The target is Thiamine-binding protein domain-containing protein.

Target sequence: MAIMEISVIPLGTGSTSLGRYVADIEKYLSEKNIPHKLTDMGTIIEGDVEELLKIAREVHEIPFKAGAKRVYTAIKIDDRRDKEVHLGDKVEHVKKHLNEAFT

Starting binder sequence: SEFRQWIASFIDALGQADALATTPRDERRLDRFRDKFIAQHDAMNNWWTATEGGNDPAMRQYHLRKGAAVLAEVRGFLAELRARQ

The two are predicted to dock like this:
């Protein structure tokens, strides 16, 4: 089971406001019933790494489909397979794992 | 949050400047501000992850002040472009 933190930021919008791109990404996640938590620096999503990479590709493309000309996307993945993870509190578990990986 | 507000403000200023840019020099300055945004966002993001969301108030203020300085630079550029209208 893997944990992804992703930030998708359009840098060449052509005239569309940032708020529209953020709303489009949130709509994608909500309409697909993808559990996620917003943090100050991005969005946390839990799943299999293959599934997470598909989500990352799709949300990266959303600003381009809305007219952006350049997109900066930061991705951090912590894929833990050395012990079994139980899904009691996915958001707090994701945050702890990402911090352990960077400390 | 203050960091999300910074992201939104910076990208809004970039978008407005992009709409007014008319010369190759303007386009190069836009690209430099995009690079400055990326560098500052990367610094904030790495610190945020390492500290579980900013458990150090002094470092939180340091990063917000650095962000505000870069935001002021891009807003100054936007003002220059507007003055040429």
């Amino acid at each position: 089971m893997a944990i992804m933190e992703i930030s998708v930021i359009p840098l060449g919008t052509g005239s569309t406001s940032l708020g529209r791109y953020v709303a489009d990404i949130e709509k994608y996640l909500s309409e697909k019933n993808i559990p996620h938590k917003l943090t100050d620096m991005g969005t946390i999503i839990e799943g299999d790494v293959e599934e997470l990479l598909k989500i990352a590709r799709e949300v990266h493309e959303i600003p381009f489909k809305a007219g952006a000309k350049r997109v900066y996307t930061a991705i951090k993945i912590d894929d833990r397979r050395d012990k079994e993870v139980h899904l009691g509190d996915k958001v707090e578990h994701v945050k702890k794992h990402l911090n352990e990986a960077f400390t | 949050s203050e960091f999300r507000q910074w992201i939104a403000s910076f990208i809004d200023a970039l978008g407005q400047a992009d709409a007014l840019a008319t010369t190759p020099r303007d386009e190069r300055r836009l690209d430099r501000f995009r690079d400055k945004f990326i560098a500052q966002h990367d610094a904030m993001n790495n610190w945020w992850t390492a500290t579980e969301g900013g458990n150090d108030p002094a470092m939180r203020q340091y990063h917000l002040r650095k962000g505000a300085a870069v935001l002021a630079e891009v807003r100054g550029f936007l003002a220059e472009l507007r003055a040429r209208q």

All structures and binding effects described here are computed, not measured.

The first step is H41M, and for this variant the predicted strength of binding persists. From the binder's second helix, methionine lies against target I9, M41 and Y72, as histidine does. This largely nonpolar patch apparently has no need of histidine's nitrogens. The starting design remains the parent, the best design so far, on which each new substitution is made.

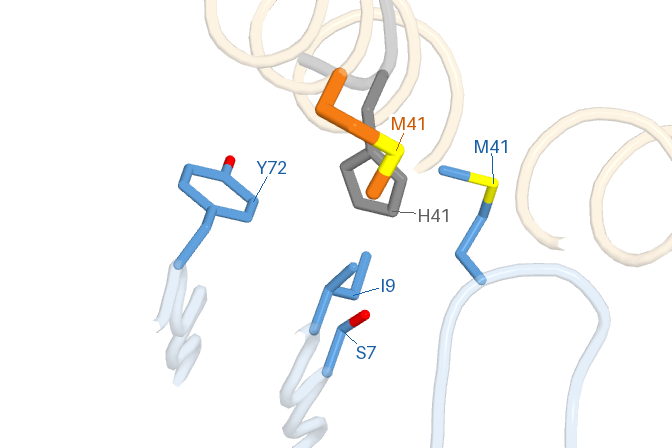
H41M beside target S7, I9, M41 and Y72, with the old side chain gray, the new one orange and the target's residues blue. Each close-up shows one of several predicted models, with close polar atoms joined by dashes; the text counts only contacts that most of the models share.

What F37W does, basically, is leave predicted binding as it was. Either ring reaches from the second helix to target I9 and L11. A few neighboring contacts rearrange, but the larger indole seems to be accommodated without benefit, and it is not kept.

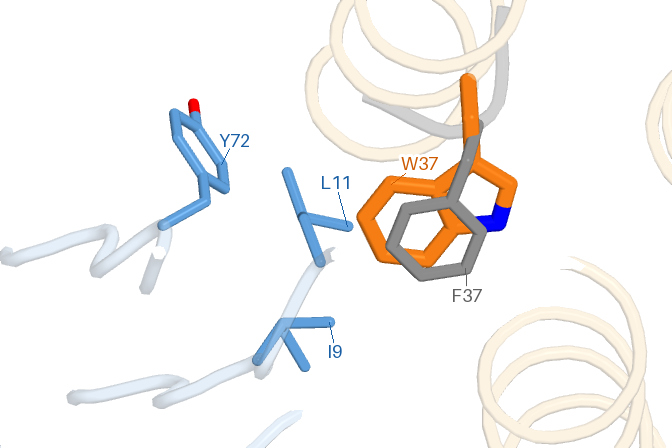
F37W with target I9, L11 and Y72.

The I11N mutant is expected to bind just as the parent does. Isoleucine, in the first helix, rests against target I9 and L18, whereas asparagine only grazes these and target P10 and L11. That this packing can be given up suggests that isoleucine contributes little on balance.

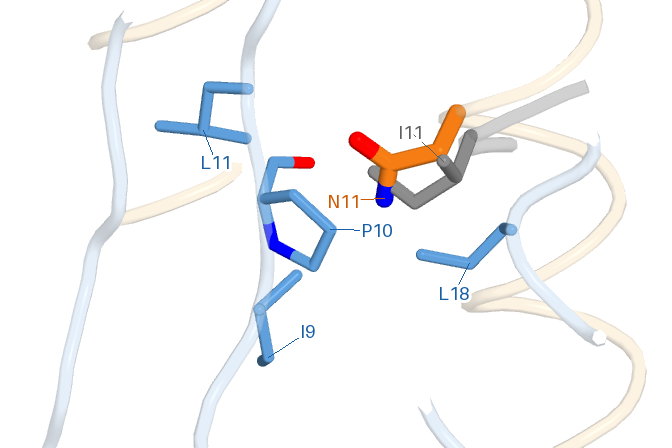
I11N among target I9, P10, L11 and L18.

Were the binder to take on R34D+A50E, the predicted result would be no change in binding. In the second helix, D34 trades arginine's packing and its hydrogen bond to the target L11 backbone for a salt bridge with target R70. Binder D31 loses its own bridge to that arginine, so gains and losses may cancel. Binder position 50 only brushes target N99 in either form.

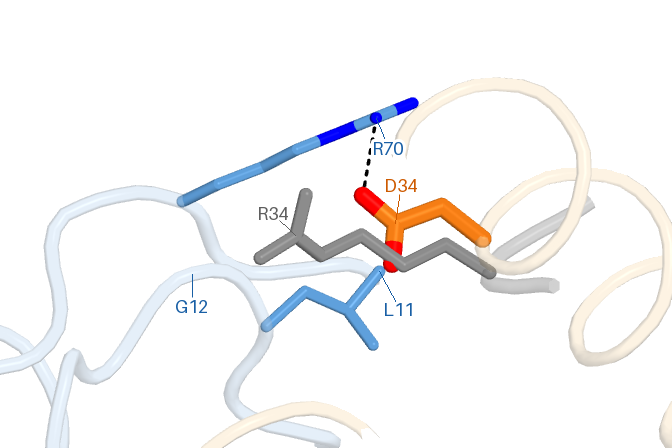
R34D near target L11, G12 and R70.

With R34M, the binder is predicted to hold the target just as firmly. Methionine preserves the packing against target L11 and R70, but the backbone hydrogen bond goes, as does the salt bridge from binder D31. Neither polar link appears essential.

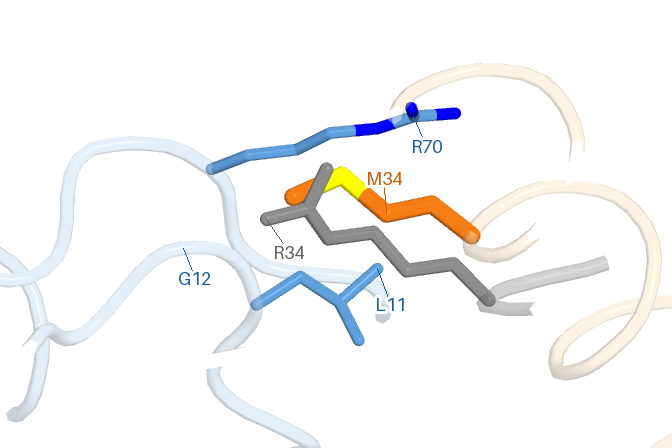
R34M alongside target L11, G12 and R70.

For the I38L+E52G variant, computed binding strength holds steady. Leucine takes over isoleucine's contacts from the second helix to target L11 and Y72, as a similar nonpolar side chain might. In the loop after that helix, glycine gives up glutamate's contact with target N99. Neither substitution is retained.

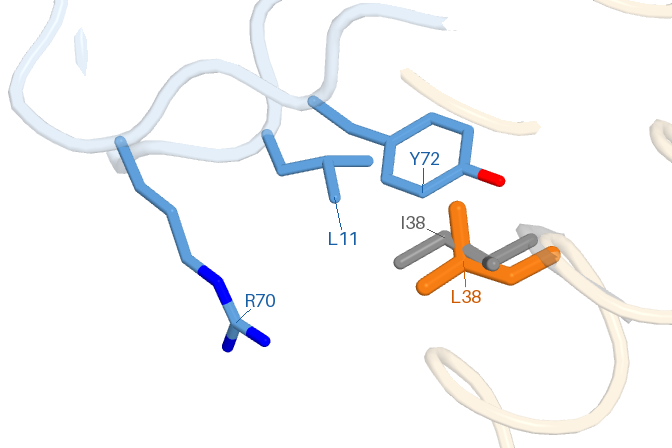
I38L with target L11, R70 and Y72.

R4H, in essence, leaves modelled binding where it was. Near the start of the first helix, histidine still touches target D40 and hydrogen-bonds to the target T39 backbone. It lacks arginine's reach to target L38 and G42, which seems dispensable.

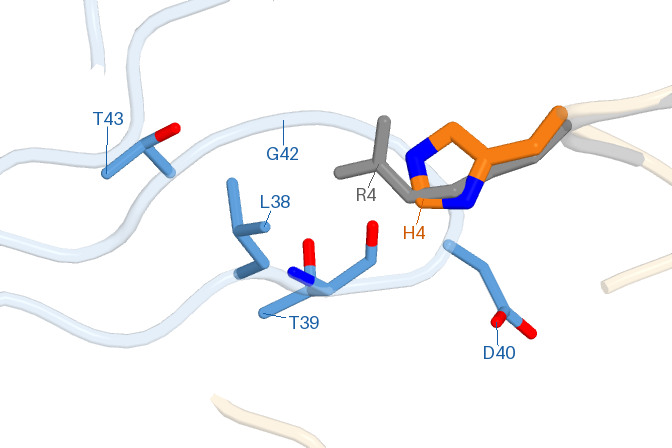
R4H beside target L38, T39, D40 and G42.

The I11V mutant is predicted to bind the target more avidly than the parent. Valine, shorter by a carbon, keeps the contact with target L18 and lets go of target I9. A small branched side chain may sit more comfortably here while remaining nonpolar, though the contacts alone do not explain the gain. This variant becomes the parent.

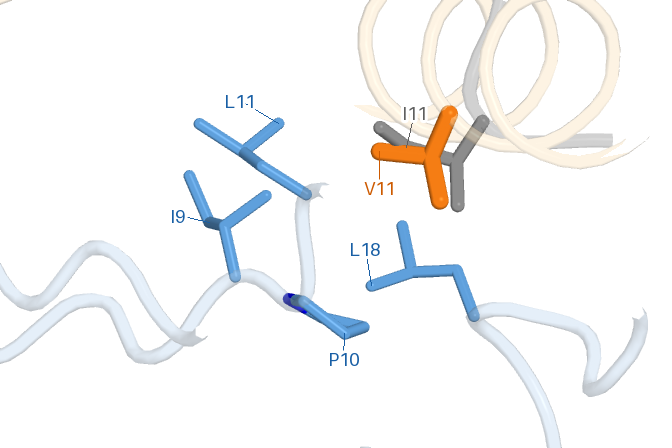
I11V among target I9, P10, L11 and L18.

Were this parent to take on I38M, no change in binding would be expected. Methionine covers target L11 and Y72, as isoleucine and leucine do, and added contacts along the binder's first helix bring no net advantage. The site seems indifferent among these nonpolar shapes.

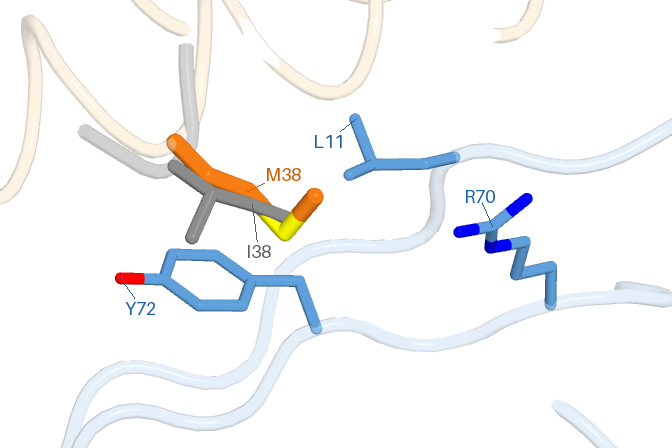
I38M near target L11, R70 and Y72.

With I7E, the modelled binder grips the target as firmly as before. Glutamate in the first helix still meets target L18, presumably through its methylene groups, but isoleucine's contact with target I9 is lost. Why a charge is tolerated beside these nonpolar residues is unclear.

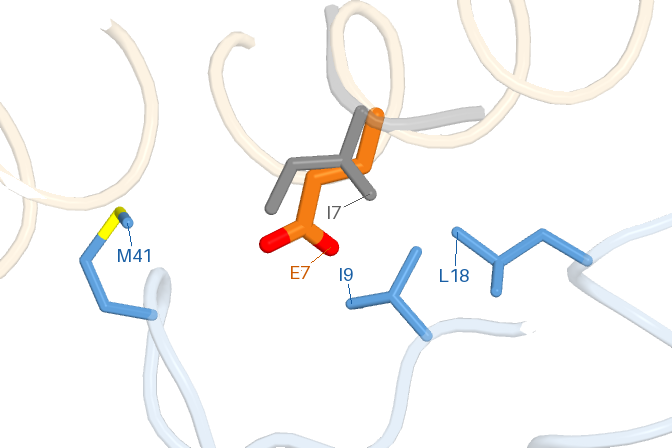
I7E with target I9, L18 and M41.

For the M44Y variant, predicted affinity persists. Tyrosine, like methionine, leans from the second helix onto target M41, but the binder shifts on the target. Binder R4 loses its hydrogen bonds to the target backbone while binder F3 and F10 gain packing, perhaps in compensation. The parent is unchanged.

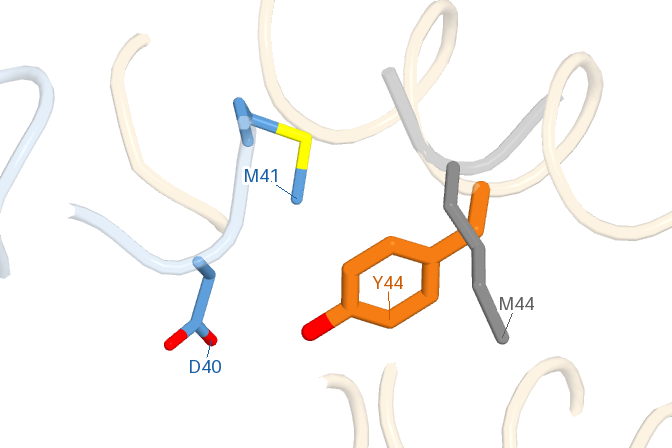
M44Y beside target D40 and M41.

What V11W does is sharply reduce predicted binding. Valine nestles against target L18, whereas with tryptophan no bound arrangement can be modelled reliably, so there are no new contacts to compare. Since valine, isoleucine and asparagine are all accommodated, the likely cause is that the indole is too large. Valine stays.

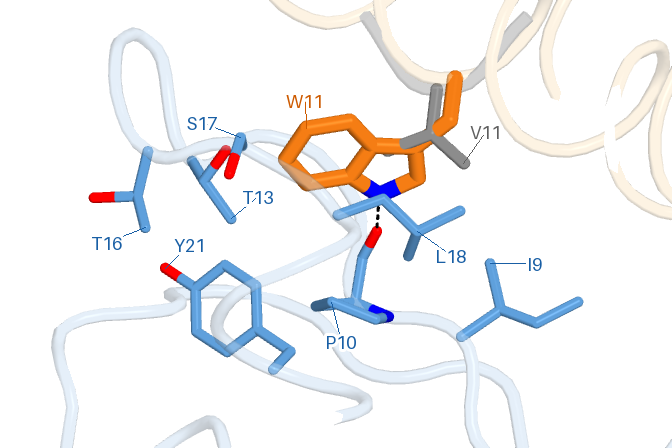
V11W amid target I9, P10, T13, L18 and Y21.

The E52L+N55M mutant should, by prediction, bind just as the parent does. In this parent, binder E52 hydrogen-bonds to target H97. Leucine cannot, and neither new loop residue settles against the target, so the added nonpolar surface apparently goes unused.

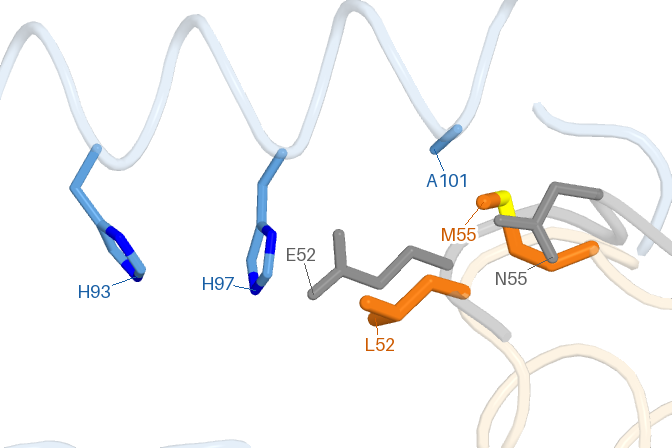
E52L+N55M with target H93, H97 and A101.

Were the binder to adopt H41L, the computed result would be a loss of binding. Leucine retains target I9 and Y72 but misses target M41, and binder R34 comes away from target R70. Its short, forked shape may span the patch less well than histidine or methionine. The missing M41 contact is unlikely to be the whole reason, since the F37W variant also lacks it. The substitution is dropped.

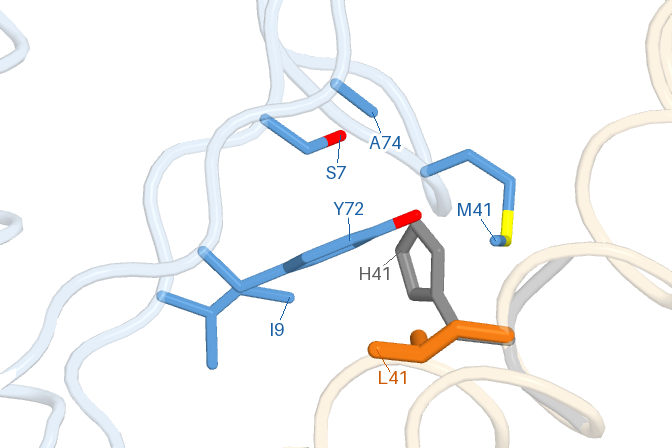
H41L among target S7, I9, M41, Y72 and A74.

With H41F+W48Y, the binder is predicted to hold the target far more firmly. Phenylalanine covers target I9, M41 and Y72 and extends to target S7, a broad nonpolar ring plausibly suiting this surface. Farther along the second helix, tyrosine gives up tryptophan's contacts with target T39 and L98 but hydrogen-bonds to the side chain and backbone of target D40. This step alone cannot divide the credit, and both substitutions enter the parent.

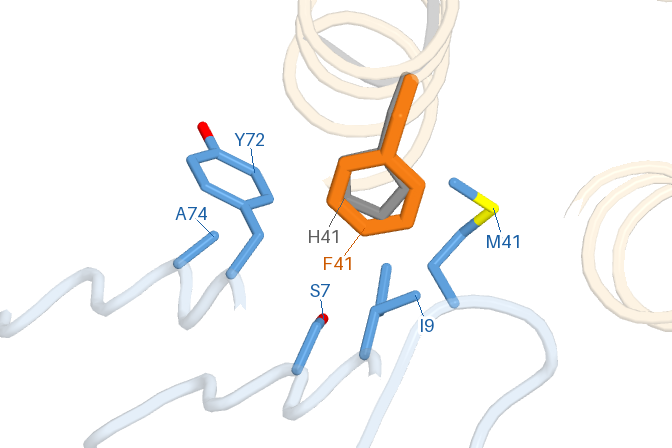
H41F among target S7, I9, M41, Y72 and A74.

For the L14D variant, the predicted strength of binding grows. Leucine in the first helix scarcely reaches target L11, whereas aspartate lies against it and hydrogen-bonds to the backbone of target G12. Binder A8, F10 and D18 gain contacts, while binder R34 and F37 lose some. A short hydrogen-bond acceptor probably suits this target loop better than a hydrocarbon does, and D14 is carried forward.

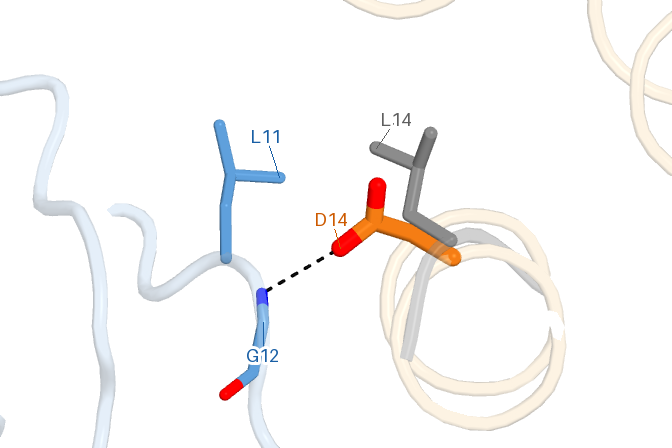
L14D beside target L11 and G12, with the old binder superimposed on the new pose.

What the reversion Y48W does, basically, is leave expected binding as it was. Tryptophan still lies against target D40 and M41, without tyrosine's hydrogen bond. That bond seems to matter little in this background, which points to H41F as the main source of the earlier joint gain. The parent keeps Y48.

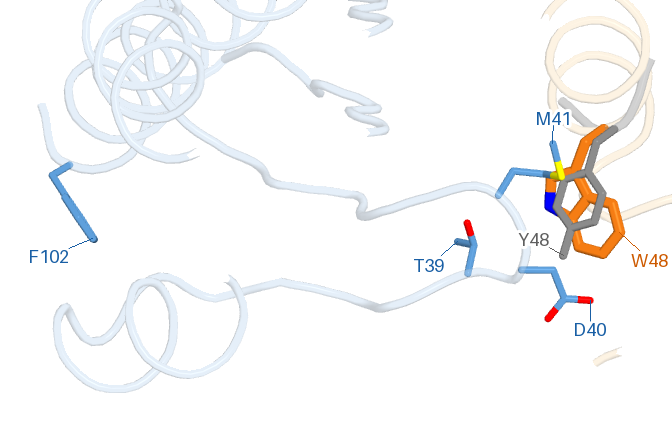
Y48W with target T39, D40, M41 and F102.

The T51S mutant is computed to bind as avidly as the parent. Threonine, at the end of the second helix, only skims target H97, and serine makes no lasting contact. The lost methyl group appears too peripheral to matter, and T51 stays.

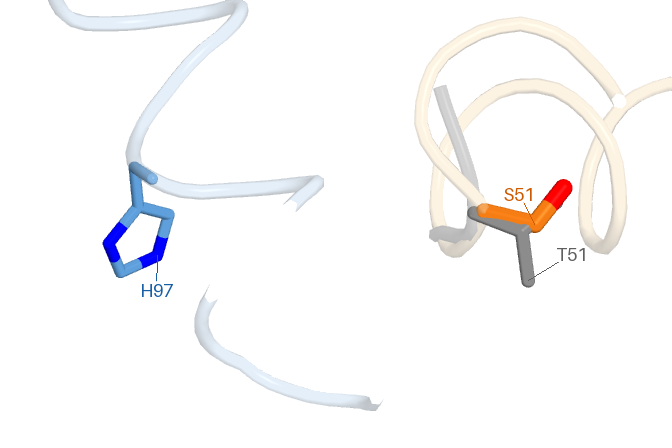
T51S near target H97.

The best design of the series is I11V+L14D+H41F+W48Y, which has a confidently modelled interface and is predicted to bind far better than the start.

Final binder sequence: SEFRQWIASFVDADGQADALATTPRDERRLDRFRDKFIAQFDAMNNWYTATEGGNDPAMRQYHLRKGAAVLAEVRGFLAELRARQ

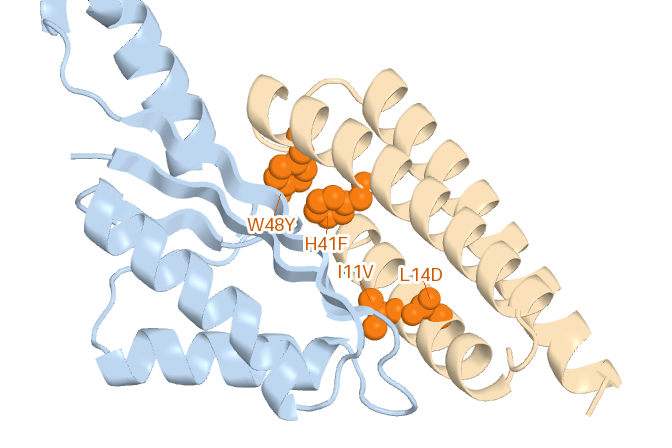
The final complex, with the target pale blue, the binder pale orange and the side chains that differ from the start as orange spheres.

The predictions favor a binder that lays two helices across the nonpolar surface formed by target I9, L11, L18, M41 and Y72. At binder position 41 they prefer phenylalanine, whose ring spans the target's strands and reaches target M41, over histidine and, by inference, methionine. Position 11 does best with a small nonpolar side chain, valine, against target L18. Position 14 benefits from aspartate, which can bond to the backbone at target G12.

Around these, the predictions are permissive. Binder position 37 accepts phenylalanine or tryptophan, 48 tyrosine or tryptophan, and 38 isoleucine, leucine or methionine. Polar links near target D40 and R70 can be rearranged with little effect, and the substitutions tried at binder positions 50 to 55 offer no gain. What they disfavor is leucine at position 41 and, above all, the bulk of tryptophan at position 11.